Client: The target is dephospho-CoA kinase from Planctomycetota: MATSKPLVIGVLGGIASGKSYVSQRFAEQGAVVLDADRAGHQTLAEPTIQNILRRRWGDRVFNDDGTVDRKAVAAIVFAPQGADELTFLEQTTHPRIGERLQQQIDQLADQANGEAPAALVLDAPVMLKAGWDRLCDYLVFVDAPPNVRLARALQRGWTAEEFSRRELTQESTGTKRERADYVIDNGGSEQHTQQQVIDFWRRHVAPSPSPHQP

The starting binder is: MSDDREDIYDRFENAFEEYVEELRRSGASEEEIERLRSRFRSGFSPWFADPDSISVSEFISFFKP

Backbone model:
Amino acid sequence: MATSKPLVIGVLGGIASGKSYVSQRFAEQGAVVLDADRAGHQTLAEPTIQNILRRRWGDRVFNDDGTVDRKAVAAIVFAPQGADELTFLEQTTHPRIGERLQQQIDQLADQANGEAPAALVLDAPVMLKAGWDRLCDYLVFVDAPPNVRLARALQRGWTAEEFSRRELTQESTGTKRERADYVIDNGGSEQHTQQQVIDFWRRHVAPSPSPHQP
Amino acid sequence: MSDDREDIYDRFENAFEEYVEELRRSGASEEEIERLRSRFRSGFSPWFADPDSISVSEFISFFKP
């Protein structure tokens, strides 16, 4: 009997909203958390990708052991005149990272003995820019009230001015919330957050096989 | 991602926005700023997501002339 494909949940959130905390709550339900950072590092290790980078920038962006020197790449692409170089890097790597993420999804879906997870979680900083939201079945925005997010930021050593400056850039947070299919309130108790994850899970990931008609 | 990793990403973004405000005061156009923001957002792609190898101040310095 064929197993159903895992539901892919993309996680978005604003400053100090607690995306990692929510992702862990999904993992406690049985989700596997995909790691786009690891997929990116693996992409930079591919000989084909490395050959493309070497042709563009030469040996100066490689360490003595042949790995990519990420600081050297950063110095090129983030320089004031580096916009074309950043575009080149993105066009070279983002599609391949997306392919690796899809391959991870497919491999997890194909696990033997019905061991495939019911859901996967994708949490990536550039998800919308890179178009990896297209890998997701649902996008979840992790929200918390500004006073809660401020308190969390202060505990981590931010000043109130740093938080206020970021809070005023509503377009970034607003864009993420607007793209989401579902909102999890992470501004209250841990039990409240966990219950919302459980409720999402029951509705969308592992709905009961109708003890009555659907 | 852990809460510590999420906080590090947020600190990079906040430091970048401080630099953006400095540039605006120095006369940068909004188009120049948006191009810079696009470059910054790519900087937190998976291959820059190891903050232990690039400090916040070192990362921001890459954007300066």
């Amino acid at each position: 009997m064929a197993t159903s494909k895992p539901l892919v949940i993309g996680v978005l959130g604003g400053i100090a909203s607690g995306k990692s905390y929510v992702s862990q709550r999904f993992a406690e339900q049985g989700a596997v958390v995909l790691d786009a950072d690891r997929a990116g590092h693996q992409t930079l290790a591919e000989p084909t990708i490395q050959n493309i980078l070497r042709r563009r920038w030469g040996d100066r962006v490689f360490n003595d052991d042949g790995t990519v020197d990420r600081k050297a790449v950063a110095a090129i692409v983030f320089a004031p005149q580096g916009a074309d170089e950043l575009t080149f890097l993105e066009q070279t790597t983002h599609p391949r990272i997306g392919e690796r993420l899809q391959q991870q999804i497919d491999q997890l879906a194909d696990q033997a003995n019905g061991e495939a997870p019911a859901a996967l979680v994708l949490d990536a900083p550039v998800m919308l820019k890179a178009g990896w939201d297209r890998l997701c079945d649902y996008l979840v925005f992790v929200d918390a009230p500004p006073n809660v997010r401020l308190a969390r930021a202060l505990q981590r050593g931010w000043t109130a001015e740093e938080f206020s400056r970021r809070e005023l850039t509503q377009e970034s947070t607003g864009t993420k919330r607007e793209r989401a299919d579902y909102v999890i309130d992470n501004g209250g108790s841990e039990q409240h957050t966990q219950q919302q994850v459980i409720d999402f899970w029951r509705r969308h990931v592992a709905p009961s096989p109708s003890p009555h008609q659907p | 991602m852990s809460d510590d990793r999420e906080d590090i990403y947020d600190r990079f973004e906040n430091a970048f926005e401080e630099y953006v405000e400095e540039l605006r005061r120095s006369g940068a156009s909004e188009e120049e700023i948006e191009r810079l923001r696009s470059r910054f957002r790519s900087g937190f792609s998976p291959w820059f997501a190891d903050p232990d190898s690039i400090s916040v101040s070192e990362f921001i310095s890459f954007f300066k002339p």

Consultant: All structures and outcomes here are computed predictions, with no binding measurements behind them.

Client: Round 1 is Asp10Pro, in the binder's first helix, where the aspartate rests against target Ile15 and Trp158.

Consultant: It is inferior by the score to the starting design, our reference. No reliable bound arrangement emerges, probably because proline, lacking a backbone NH, disrupts the helix.

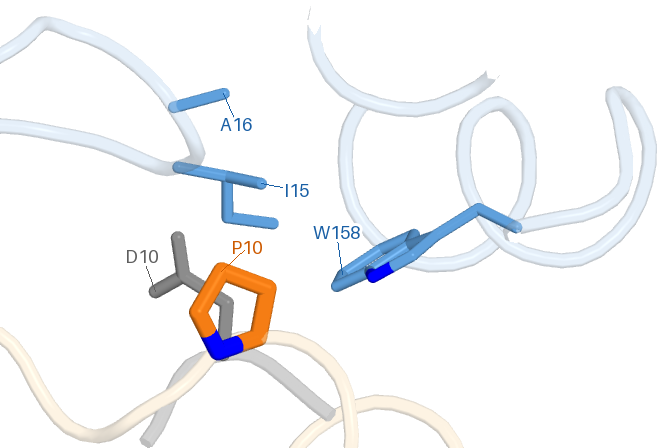
Asp10Pro overlaid on the earlier pose near target Ile15 and Trp158, with the old side chain gray, the new one orange and target residues blue. In every panel, a dashed line is a polar contact in that particular model; only those that persist from model to model count as bonds in the text.

Client: Round 2 is Glu18Ser, in the same helix. The glutamate touches target Arg165 and lies near the like-charged Glu162.

Consultant: The score is about level, so the reference stays. Serine hydrogen-bonds to Arg165, but binder Ser42 and Pro46 lose contacts, perhaps offsetting any relief from repulsion.

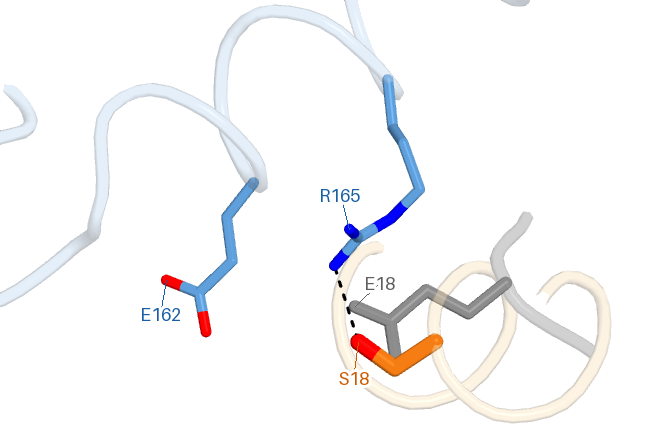
Glu18Ser with target Glu162 and Arg165.

Client: Round 3 pairs Gly43Ile in helix 2 with Phe62Met in helix 3. The glycine grazes target Phe78; the phenylalanine meets Ala74 and Ala75, with a backbone hydrogen bond to Ala79.

Consultant: The pair is inferior by the score, and its placement is uncertain. Isoleucine may crowd the site, or methionine may poorly replace a flat ring.

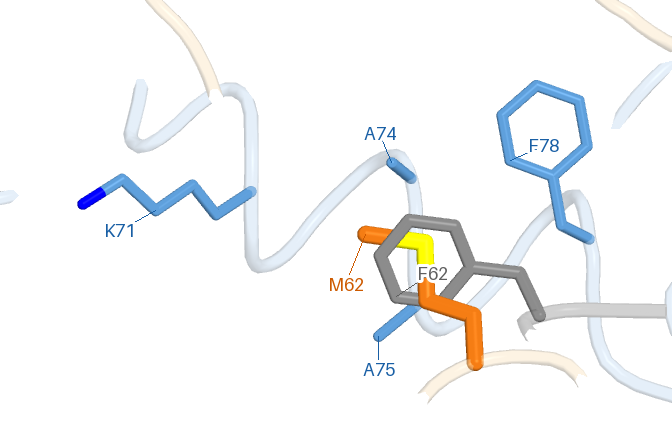
Phe62Met with target Ala74, Ala75 and Phe78.

Client: Round 4 combines Glu6Ala, in helix 1, with Gly43Asp. Glu6 hydrogen-bonds to the backbone of target Lys19 and Ser20, while Gly43 skims Phe78.

Consultant: Against the reference, this is inferior by the score, with no dependable pose. Alanine cannot make those side-chain hydrogen bonds, and aspartate puts charge near a nonpolar ring. Either could be responsible.

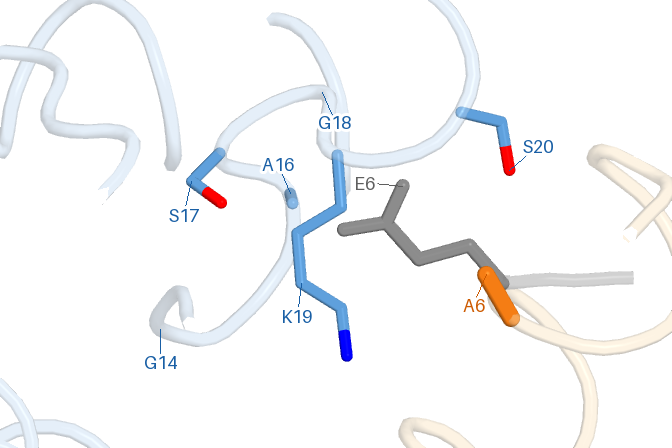
Glu6Ala overlaid on the earlier pose near target Lys19 and Ser20.

Client: Round 5 tries Glu6Tyr with Trp47Ser. Glu6 has those same backbone bonds; Trp47, in helix 2, lies against target Gly40, Leu44, Arg70 and Leu89.

Consultant: The variant comes out inferior by the score and cannot be placed reliably. Losing so much nonpolar surface at 47 plausibly hurts, though the tyrosine may too.

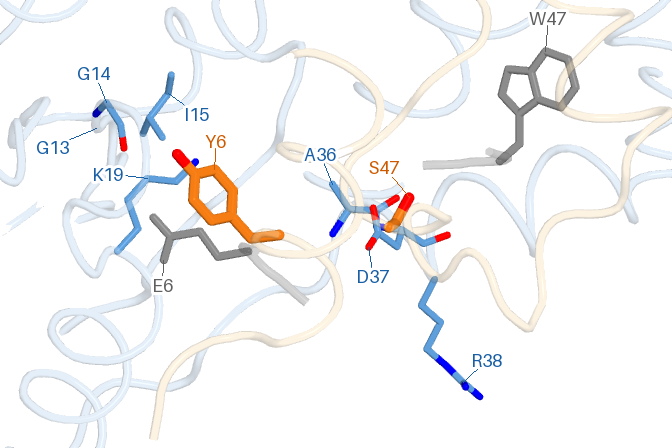
Glu6Tyr and Trp47Ser overlaid on the earlier pose, with target Ile15, Lys19 and Asp37.

Client: Round 6 is Pro46Phe, in helix 2. The proline touches target Asp37.

Consultant: This is superior by the score and becomes the reference. Phenylalanine settles against target Leu44 and Leu89, although binder Ser42 loses its contact with Leu86. Burying a ring among leucines likely explains the gain.

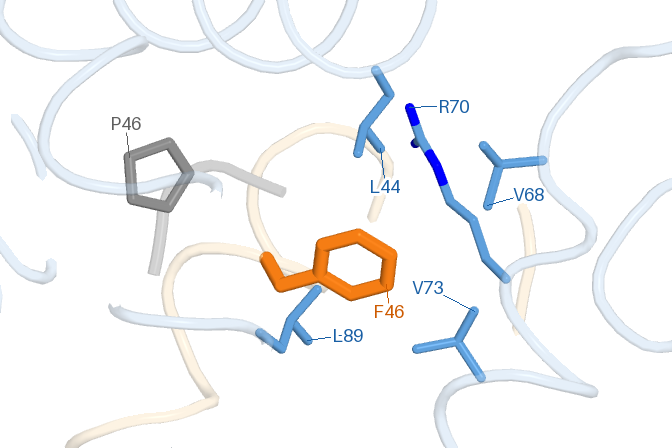
Pro46Phe near target Leu44 and Leu89, with the old binder overlaid on the new pose.

Client: Round 7 joins Arg41Leu, in helix 2, with Phe62Val. Arg41 touches target Lys129, and Phe62 now spans Lys71, Ala74, Ala75 and Phe78.

Consultant: Together they are inferior by the score, without a trustworthy pose. Valine may be too small for that surface, and leucine lacks arginine's polar tip, but their effects cannot be separated.

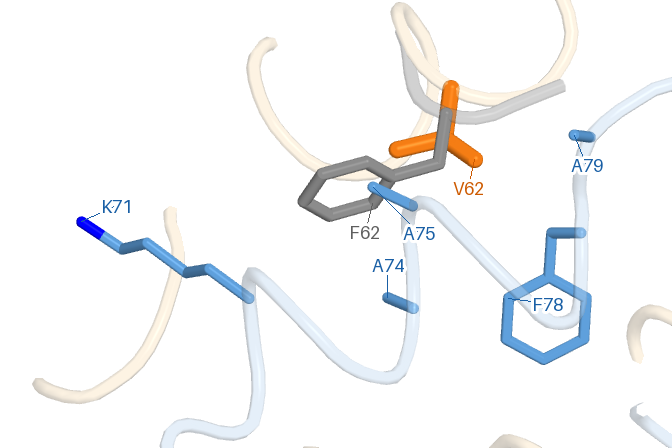
Phe62Val with target Lys71, Ala74, Ala75 and Phe78.

Client: Round 8 is Ala49Tyr, in the loop after helix 2. Alanine only brushes target Asp37, His41 and Arg70.

Consultant: The score is essentially unchanged, and alanine stays. Tyrosine merely skims Arg70, so its bulk apparently finds little to engage.

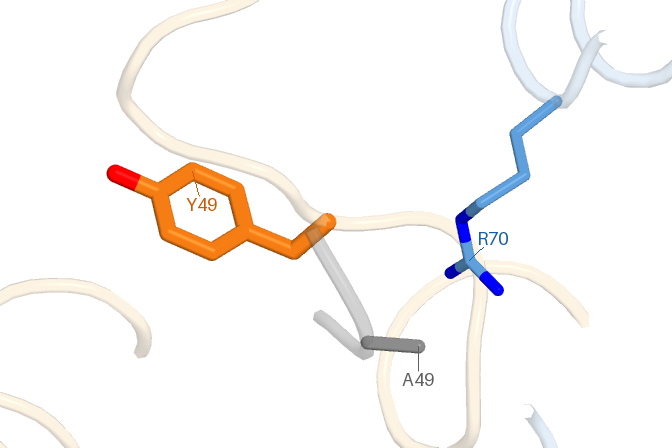
Ala49Tyr near target Arg70, with the old binder overlaid on the new pose.

Client: Round 9 is Asp10Phe. In the current reference, the aspartate contacts target Trp158.

Consultant: Phenylalanine proves superior by the score and is carried forward. It meets Trp158, Glu162 and Arg166, while binder Asp7 gains a salt bridge to Arg156 and Glu6 a hydrogen bond to the Ala16 backbone. A nonpolar ring probably suits the tryptophan and neighbouring side-chain stems better than a carboxylate does.

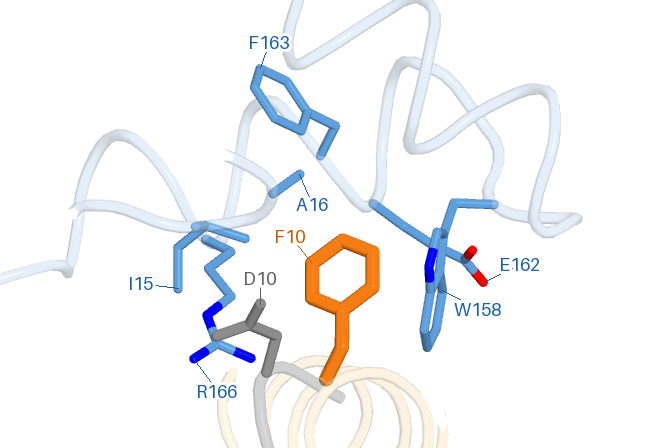
Asp10Phe with target Trp158, Glu162 and Arg166.

Client: Round 10, Phe10Tyr, adds a hydroxyl to that ring beside target Trp158, Glu162 and Arg166.

Consultant: The result is inferior by the score, so phenylalanine remains. Tyrosine touches Ile15, Trp158 and Arg166 and hydrogen-bonds to the Ile15 backbone, and binder Arg41 gains a salt bridge to Glu171. These contacts don't explain the decline; burying the hydroxyl may cost more than its bond repays.

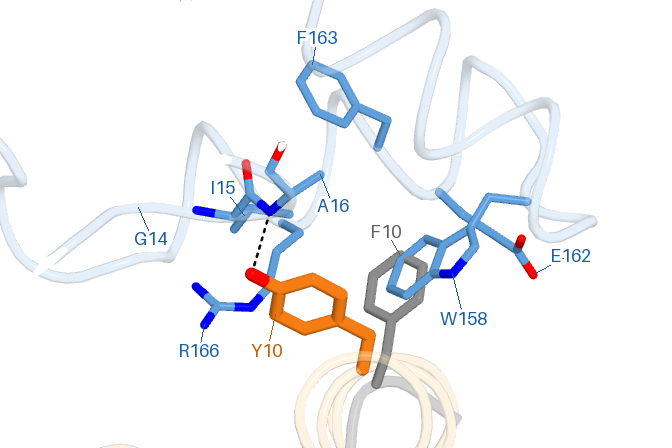
Phe10Tyr with target Ile15, Trp158 and Arg166.

Client: Round 11 combines Asn14Asp, in helix 1, with Trp47Leu. Asn14 touches target Glu162 and hydrogen-bonds to Arg165; Trp47 now lies against Arg70 and Val73.

Consultant: The combination is superior by the score, giving a new reference. Aspartate forms salt bridges with Arg165 and Arg166 despite nearby Glu162, while binder Glu13 loses its bridge to Arg166. Leucine nestles against Val73, Ala74 and Phe78, its backbone bonded to Arg70. Charge pairing and nonpolar fit could both contribute, but neither substitution is isolated.

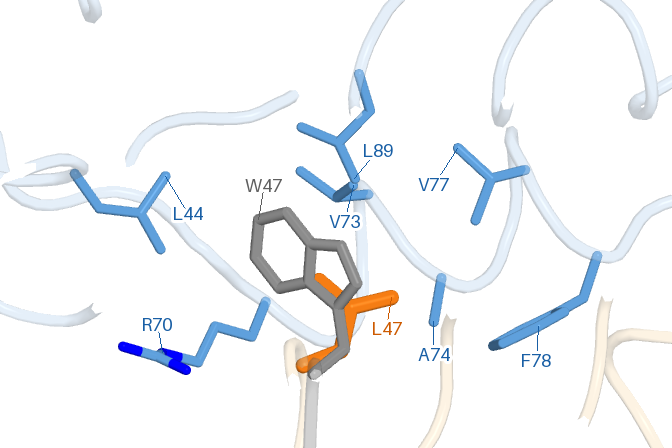
Trp47Leu with target Arg70, Val73, Ala74 and Phe78.

Client: Round 12 pairs Phe10His with Phe63Tyr, in helix 3. Phe10 contacts target Ile15, Trp158, Arg166 and Gln170, and Phe63 contacts Phe78.

Consultant: By the score, this is far inferior. Histidine hydrogen-bonds to Trp158 but leaves Ile15 and Gln170, and binder Asp3 and Asp14 lose salt bridges to Arg156 and Arg166 respectively. Tyr63 still touches Phe78. A polar ring at 10 may be unwelcome, as round 10 suggests, though Tyr63 could share the blame.

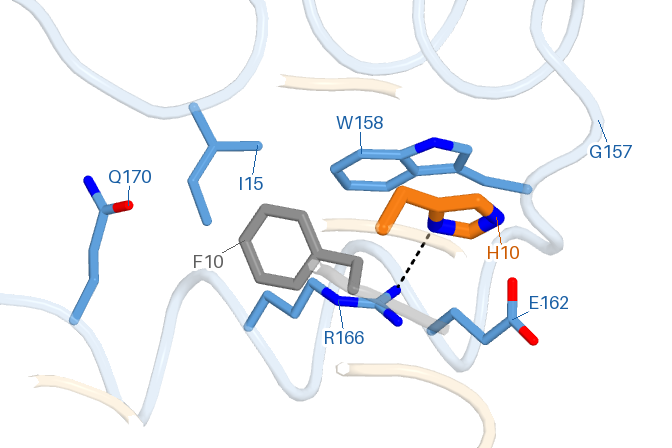
Phe10His with target Ile15, Trp158, Arg166 and Gln170.

Client: Round 13 is Arg41Asp. The arginine now hydrogen-bonds to the backbone of target Thr169.

Consultant: The charge reversal is far inferior by the score. Aspartate makes a salt bridge with Lys129, but the Thr169 bond disappears, as do hydrogen bonds from binder Asp3 to Arg156 and Asp7 to Trp158. Arginine's reach may help seat the whole binder.

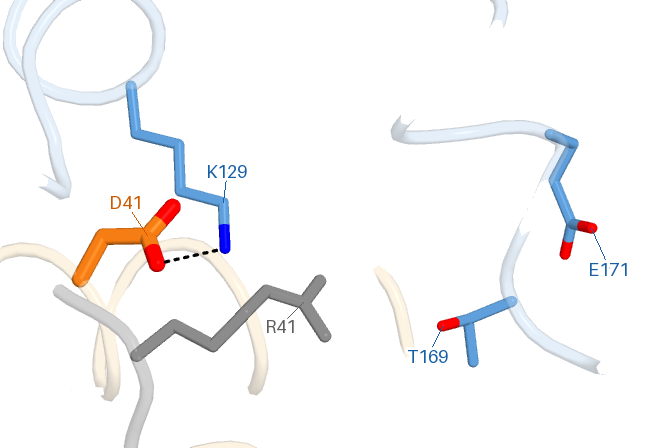
Arg41Asp with target Lys129, Thr169 and Glu171.

Client: Round 14 brings Ser38Glu, in helix 2, and Ala49Pro. Serine lightly touches target Lys129, and alanine grazes Asp37 and His41.

Consultant: This design is superior by the score, and both substitutions enter the reference. Glu38 still only brushes Lys129, whereas Pro49 sits against Asp37 and Arg70, and binder Leu47 gains contact with Leu89. Proline may steady the loop, though its share of the gain is unknown.

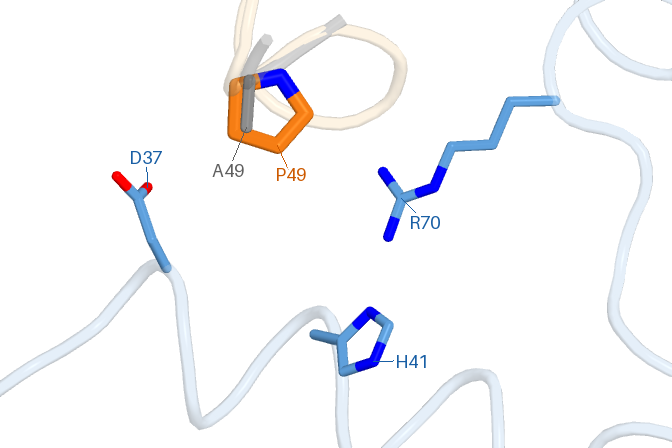
Ala49Pro with target Asp37, His41 and Arg70.

Client: Round 15 is Arg41Pro. Arg41 keeps its bond to target Thr169 and also touches Glu171.

Consultant: The score marks it as far inferior. Proline scarcely reaches Gln170, and binder Asp3 loses its hold on Arg156. Like aspartate, proline lacks arginine's long hydrogen-bonding side chain, and it probably strains the helix too.

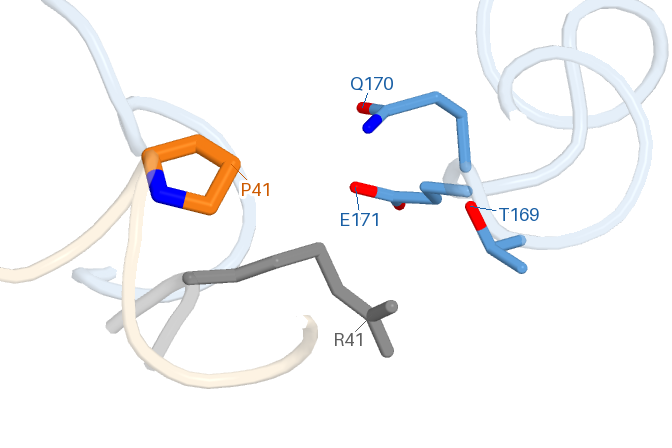
Arg41Pro with target Thr169, Gln170 and Glu171.

Client: Which design is best overall?

Consultant: The round 14 design, carrying Asp10Phe, Asn14Asp, Ser38Glu, Pro46Phe, Trp47Leu and Ala49Pro. It is far superior to the start by the score, with a confidently predicted interface. Its sequence is: MSDDREDIYFRFEDAFEEYVEELRRSGASEEEIERLRERFRSGFSFLFPDPDSISVSEFISFFKP

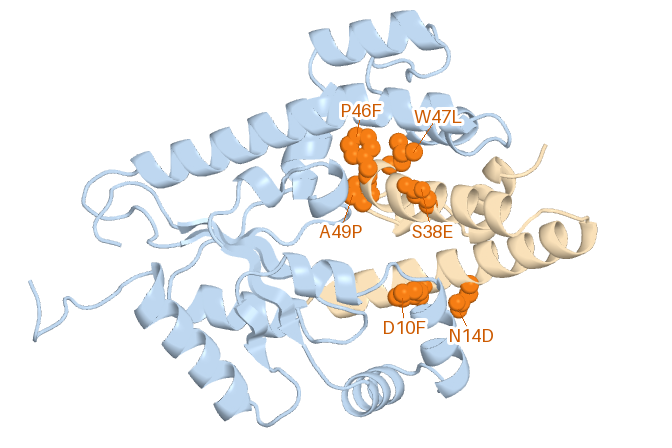
The final complex, with the target pale blue, the binder pale orange and side chains that differ from the start as orange spheres.

Client: What does this target want from a binder?

Consultant: The predictions favor phenylalanine at binder position 10, against target Ile15, Trp158 and Arg166, and at 46, against Leu44 and Leu89. They also favor keeping Arg41, which reaches the Thr169 backbone. Single substitutions support those choices.

Less directly, they favor nonpolar Leu47, Phe62 and Phe63 around target Phe78, and a compact Pro49 beside Arg70. Acidic residues at binder positions 3, 6 and 7 pair with target Arg156, and Asp14 pairs with Arg165 and Arg166.

They disfavor proline at 10 or 41, polar rings at 10 and aspartate at 41. Replacing Glu6, Gly43 or Phe62 also looks risky, though the evidence comes only from paired substitutions. A new hydrogen bond or salt bridge does not by itself ensure stronger predicted binding.